The binder covers an exposed strand edge and a neighbouring helix on a BFN domain-containing protein from unclassified Planctomycetota.

Target sequence: MVDVNLSRVVLYEGANRQYIYLREAEGERSFAIVIGTTEAYEIARVIRSDPPKRPLTHELLYRTIQAVGSEVIGVDIVRLERDTYYASLRVRPDGGEPVEIDARPSDAIAIALRARCPLRVARAVIDAAATD

Starting binder, 86 residues: GPPKLYDFDLEKDLVYLYILDKGKVYAFVKRKDGTPAKENIAKDVKDPQVDKNQSRVDLSEEESEAKRKELEELAAKMEAENAAAQ

A model of the two together, with the target as the first chain:
Amino acid sequence: MVDVNLSRVVLYEGANRQYIYLREAEGERSFAIVIGTTEAYEIARVIRSDPPKRPLTHELLYRTIQAVGSEVIGVDIVRLERDTYYASLRVRPDGGEPVEIDARPSDAIAIALRARCPLRVARAVIDAAATD
Amino acid sequence: GPPKLYDFDLEKDLVYLYILDKGKVYAFVKRKDGTPAKENIAKDVKDPQVDKNQSRVDLSEEESEAKRKELEELAAKMEAENAAAQ
Repeated sequence: MVDVNLSRVVLYEGANRQYIYLREAEGERSFAIVIGTTEAYEIARVIRSDPPKRPLTHELLYRTIQAVGSEVIGVDIVRLERDTYYASLRVRPDGGEPVEIDARPSDAIAIALRARCPLRVARAVIDAAATD
Repeated sequence: GPPKLYDFDLEKDLVYLYILDKGKVYAFVKRKDGTPAKENIAKDVKDPQVDKNQSRVDLSEEESEAKRKELEELAAKMEAENAAAQ
């Protein structure tokens, strides 16, 4: 696993798909993931500190995890197959062992920004995704 | 309205707004926290997507052309992704 940060978000008004960029925390490699407009706007809301009047789905999900006594401990981008990225949302129940929940990278990263948890990418994924 | 692009540079804590209108790029910037990045606040701009805390970025002809090409390439890439999603 390689530690990464969300380094850039590009929102093109009118497009159905938006871009997020991940960069190695201790390296120079970077790659983009194409995500949906809805998830991109949720990510942007956290970045801007511009919450809606009512909690939307990602905020509600994060609050639900916390309300049941659990902690979001990380997000891993674990696989890339045929241009599809697979993520794992890692959650630790109070007093329990961590569980890994299959998620889209867009949803997992929206949760990770709220939790301020680490982001990681499998070495095979960044090797394949980064074009230098 | 004209196409707009938001570019969140999280490493510099800046948010750019680019408006591509009739082949020209208009650029604005503010900090991620919503405060002005520069003293040159874009208060005189009437576009509702440009708020009181954004500063105008004055681009030279070279910078504007380079950014225009970048935005057009990005737009083409996004349009290709949109078509593939249908």

The binder's first strand pairs with the target's backbone at S7, V9, L11 and E13. Its side chains reach target helix residues A44, I47 and R48, while its own helix lies over target Y12 and Y19. All structures and binding effects here come from computation, not measurement. Replacements always refer to the binder, and the starting design is the first lead.

## Candidate 1

E11D/K77E changes loop residue E11, which touches target S7 and forms a salt bridge with R23, and helix residue K77, which rests on target Y19. The predicted binding is about unchanged from the current lead, which stays. Neither new residue holds a steady contact and the pose shifts, so the old contacts seem dispensable.

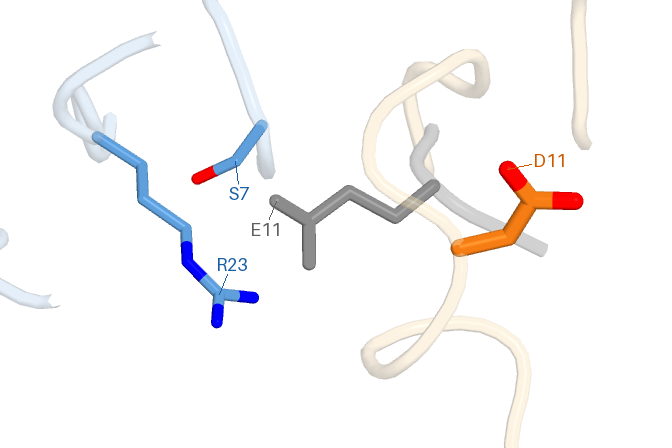
E11D beside target S7 and R23, with the old side chain gray, the new one orange and target residues blue. These views use one predicted model apiece and draw its polar contacts as dashes; the discussion ignores those that don't recur across predictions.

## Candidate 2

K38T alters a loop residue with no steady target contact. I'd call it neutral for predicted binding, and it is not kept. The threonine makes no lasting contact either.

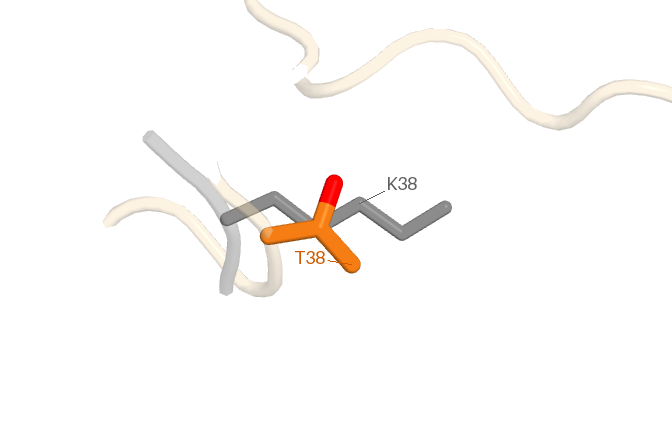
K38T, with no target residue near enough to draw.

## Candidate 3

In D7V/F8Y/L74M, strand residue D7 pairs with target R8, and F8 lies among target V9, L11, A44, I47 and R48. Helix residue L74 grazes target V10 and Y19. Together the replacements tend to leave modelled binding alone, so the lead stays.

V7 trades the salt bridge for packing on target R8 and V10. Y8 loses target I47 but hydrogen-bonds to R48. M74 meets target Y12 and Y19 as other binder residues leave Y12. Gains and losses may cancel.

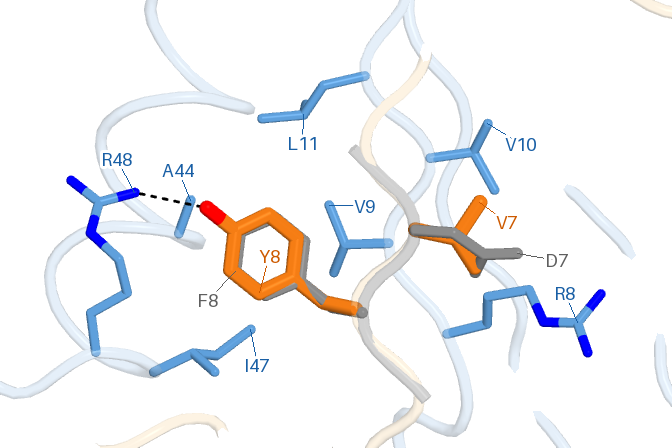
F8Y and D7V beside target R8, V9, V10, L11, A44, I47 and R48.

## Candidate 4

F8W/Q86T enlarges the ring between the target's strand and helix and changes the binder's last residue, which has no steady contact. With this pair, predicted binding appears diminished, and both are dropped. W8 keeps its backbone bond to target V9 but loses L11 and A44. The larger ring may fit poorly, although it is not tested alone.

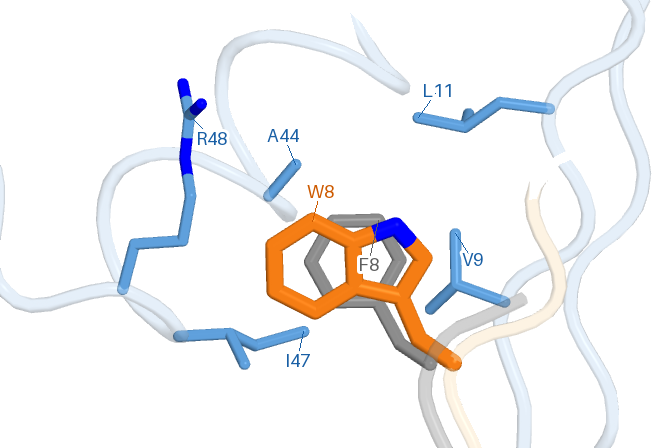
F8W among target V9, L11, A44, I47 and R48.

## Candidate 5

F8I puts a branched aliphatic side chain in that same hydrophobic site. This binder should bind about as avidly as the current lead in the model, and the lead stays. I8 packs only on target V9 and A44, while binder Y6 picks up target L11, perhaps compensating. An aromatic ring is apparently optional here.

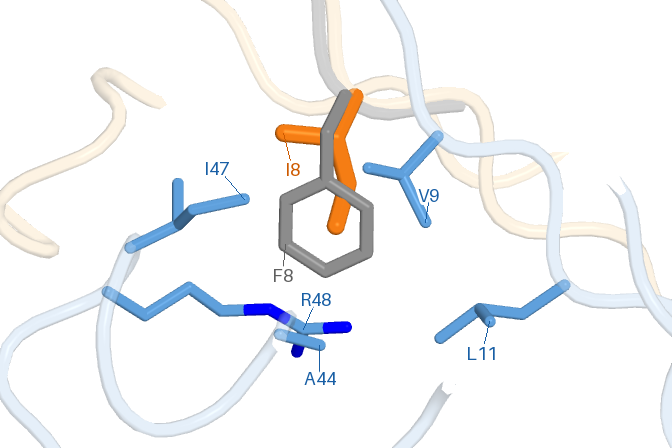
F8I among target V9, L11, A44, I47 and R48.

## Candidate 6

F8E/D9T/L10T changes consecutive strand residues. Alongside F8, D9 brushes target S7, and L10 packs on target L6, S7 and I47 while bonding to the S7 backbone. Predicted binding is greatly weakened, and the set is discarded.

None of the new residues holds a steady contact, and the pose changes. Charged or small polar side chains probably cannot cover this hydrophobic patch well enough to keep the strands paired.

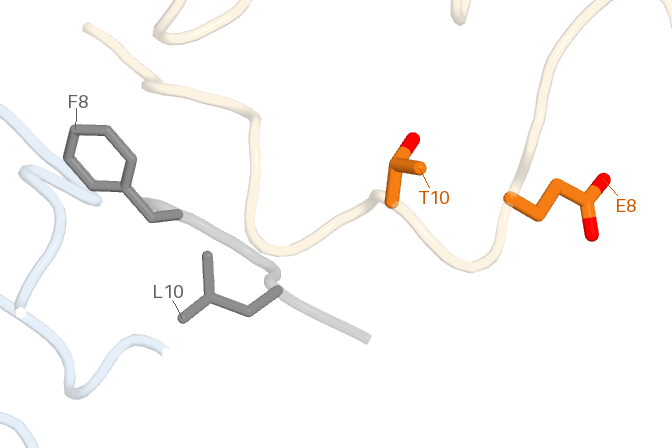
F8E and L10T, with the old binder laid onto the new pose and no target residue near enough to draw.

## Candidate 7

L5F changes a strand residue lying on target V10 and Y12. I'd call it a winner for predicted binding, and it becomes the current lead. F5 packs on Y12 alone, but binder K4 gains a hydrogen bond to target E13, binder Y6 reaches L11, and binder M78 reaches V10. The benefit may come from these neighbours settling in.

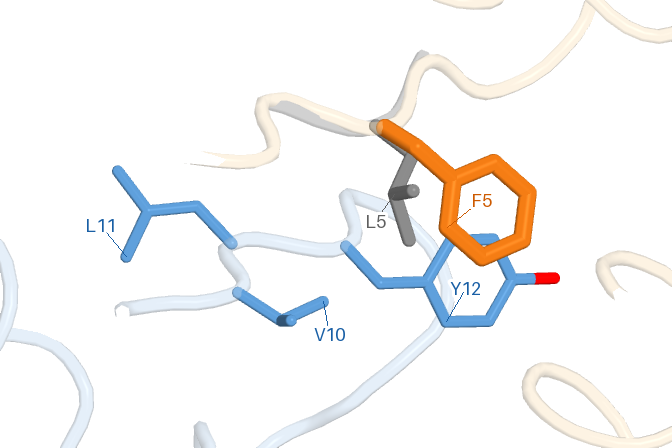
L5F beside target V10, L11 and Y12.

## Candidate 8

Consider E11K/Q49M, which reverses the charge facing target R23 and replaces a loop glutamine with no steady contact. The pair tends to improve modelled binding and is carried forward.

K11 loses touch with the target. M49 packs on target Y41 and R48, with a backbone hydrogen bond to R48, and binder K30 also engages R48. Methionine's flexible, nonpolar chain plausibly suits the tyrosine ring and arginine stem, though neither replacement is isolated.

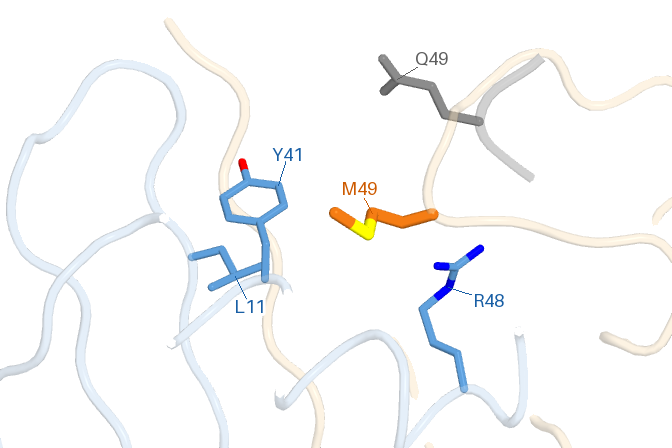
Q49M near target L11, Y41 and R48, with the old binder laid onto the new pose.

## Candidate 9

D7M/M49E/M78Q replaces the partner of target R8, the methionine on target Y41 and R48, and a helix methionine covering target V10, Y12 and Y19. With these, predicted binding appears sharply diminished, and the lead stays.

M7 packs on target R8 and V10 without a salt bridge. E49 loses the packing and sits near the like-charged target E13. Q78 keeps target Y12 and touches A15 but releases V10 and Y19. Lost hydrophobic cover and repulsion probably both contribute.

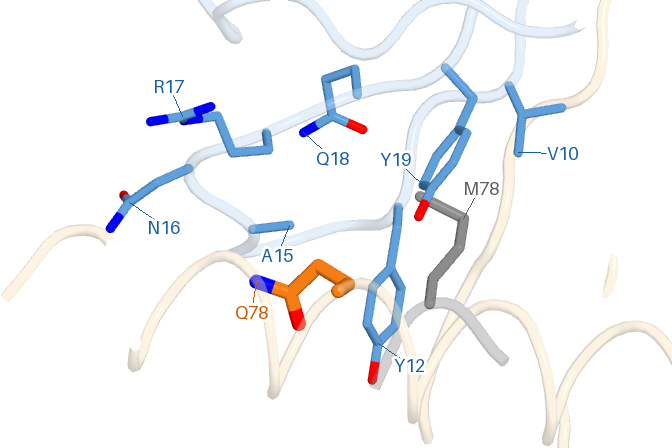
M78Q near target V10, Y12, A15 and Y19.

## Candidate 10

V15I/N53K/Q54W changes a second-strand valine touching target I47 and two loop residues without steady contacts. This binder is expected to bind more avidly than the current lead, and it takes over.

I15 stays on target I47, K53 hydrogen-bonds to the backbone of target S49, and W54 just grazes target R48. Binder K30 now bonds to target I47 and S49. Lysine's reach may help secure the end of the target helix.

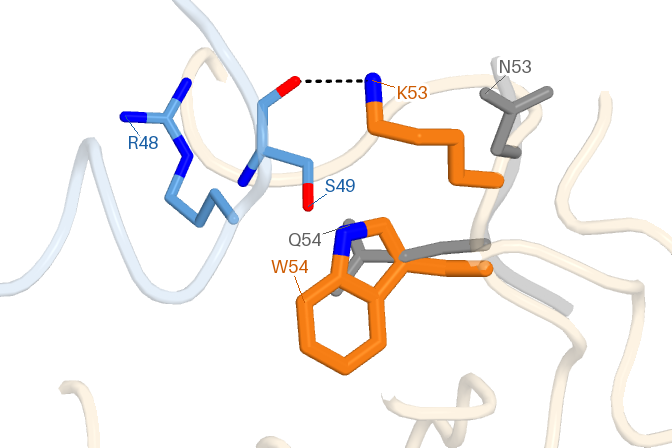
N53K and Q54W beside target R48 and S49.

## Candidate 11

P2N/R31F/E39D changes two loop residues and one in the third strand, none in steady target contact. The computed binding is about unchanged, and nothing is kept. N2 only brushes target E13, and the others remain off the interface.

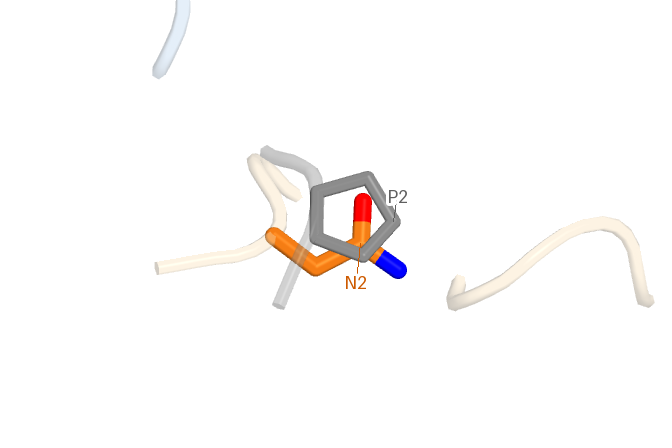
P2N, with no target residue near enough to draw.

## Candidate 12

F8L/L10F/L71W alters both strand residues that pack against target I47, plus a helix leucine grazing target R8. I'd call it a loser for predicted binding, so the lead stays.

L8 loses target R48, F10 keeps the leucine's partners, and W71 finds no steady contact. Binder K30 and M49 also lose some of their hold on the target helix. Since isoleucine is tolerated at position 8, the smaller side chain alone is an unconvincing explanation.

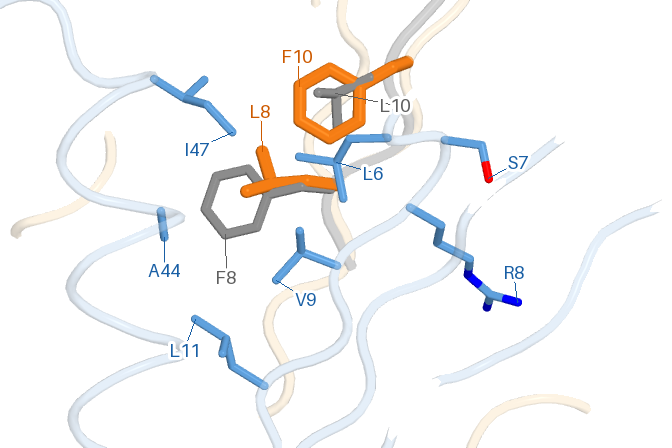
F8L and L10F among target L6, S7, V9, L11, A44 and I47.

## Candidate 13

Consider P2N/F5L/S64T, where only F5 has steady contacts, now with target V10 and Y12. The set tends to leave modelled binding alone and is not adopted. L5 covers the same residues, N2 skims target E13, and helix residue T64 stays clear.

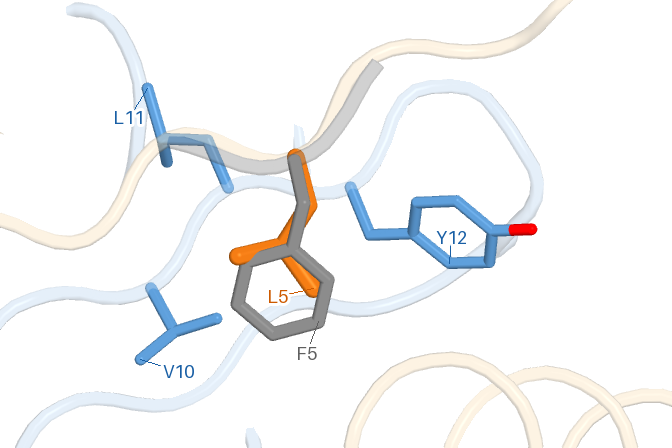
F5L beside target V10, L11 and Y12.

## Candidate 14

F5L alone restores the original residue over target V10 and Y12. In its presence, predicted binding appears unaffected, and the lead keeps F5. Leucine reaches both partners, so phenylalanine's earlier advantage may depend on the surrounding design.

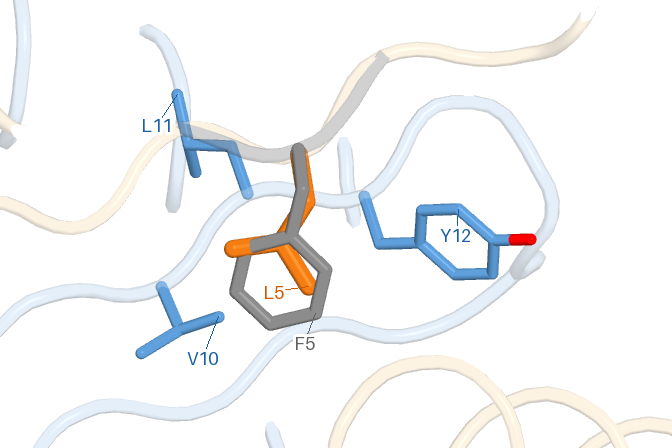
F5L on its own, near target V10, L11 and Y12.

## Candidate 15

P2N alone replaces a proline with no steady contact near the binder's start. The model suggests this binder should bind about as avidly as the current lead, which stays. Again N2 only glances off target E13.

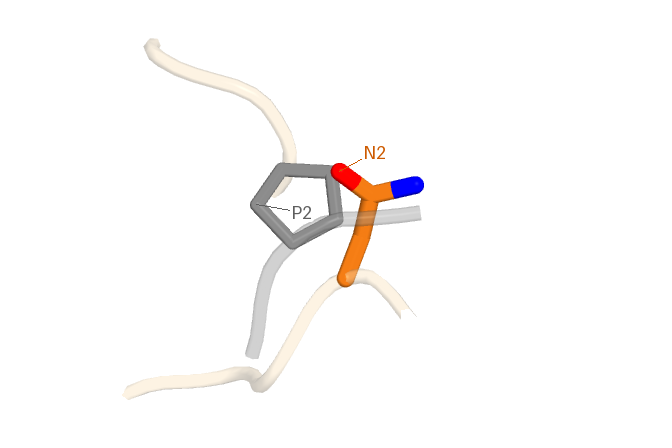
P2N on its own, with no target residue close enough to draw.

## Candidate 16

F5L/K38T/E81R changes the ring on target V10 and Y12, the free loop lysine, and a helix glutamate hydrogen-bonded to target Y19. Predicted binding is improved, and all three are carried forward.

L5 keeps its partners and T38 has none. R81 retains the bond to Y19 and adds packing on target V34, despite the like charge of target R17 nearby. Because the other replacements were each neutral earlier, arginine is a plausible contributor, but it is never tested alone.

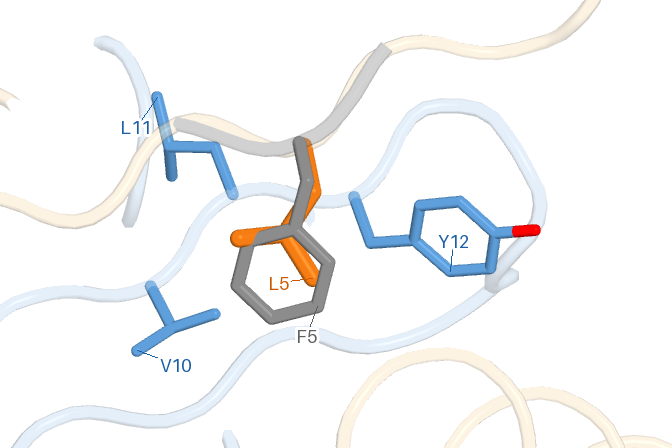
F5L next to target V10, L11 and Y12.

## Candidate 17

K30E/R81K changes the third-strand lysine engaging target I47, R48 and S49, and the arginine on target Y19 and V34. I'd call this a heavy loser for predicted binding, and it is discarded.

E30 gains a salt bridge with R48 but loses the hydrogen bonds to I47 and S49. K81 hardly reaches Y19 or V34. Unlike lysine, glutamate cannot donate a hydrogen bond to a backbone carbonyl, and the new charge pair apparently fails to offset the combined losses.

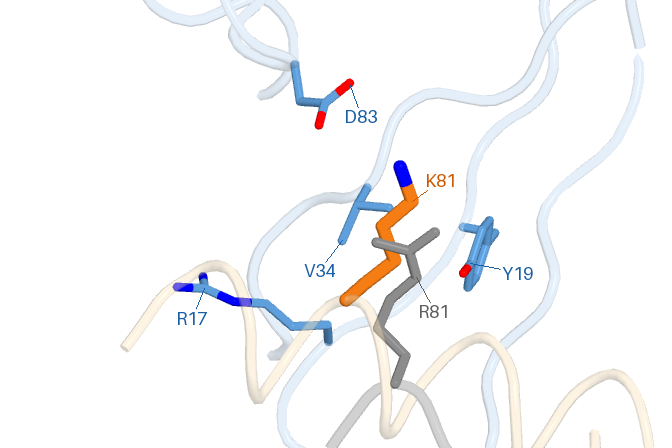
R81K near target R17, Y19, V34 and D83.

## What the target wants

Candidate 16 is the best overall, predicted to bind far better than the start, with a confidently modelled interface. Its net replacements are E11K/V15I/K38T/Q49M/N53K/Q54W/E81R.

Final sequence: GPPKLYDFDLKKDLIYLYILDKGKVYAFVKRKDGTPATENIAKDVKDPMVDKKWSRVDLSEEESEAKRKELEELAAKMEARNAAAQ

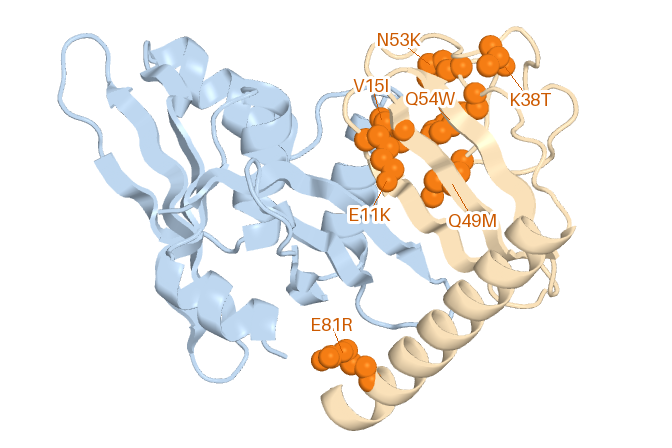
The final complex, with the target pale blue, the binder pale orange and side chains that differ from the start as orange spheres.

The predictions favor a binder strand paired along target S7 to E13 and anchored by hydrophobic side chains. That means leucine or phenylalanine at binder position 5, phenylalanine at 8 (isoleucine and tyrosine appear tolerated), and leucine at 10.

Around that strand, they favor methionine at 49 against target Y41 and R48, and at 78 over target V10, Y12 and Y19. Long hydrogen-bond donors suit the edges: binder K30 and K53 at the end of the target helix, and R81 at target Y19. Binder positions 2 and 38 seem to matter little.

The modelled results argue against polar replacements at 8, 10 and 78, tryptophan at 8, and glutamate at 30 or 49. Each warning comes from combined replacements, so the individual costs remain uncertain.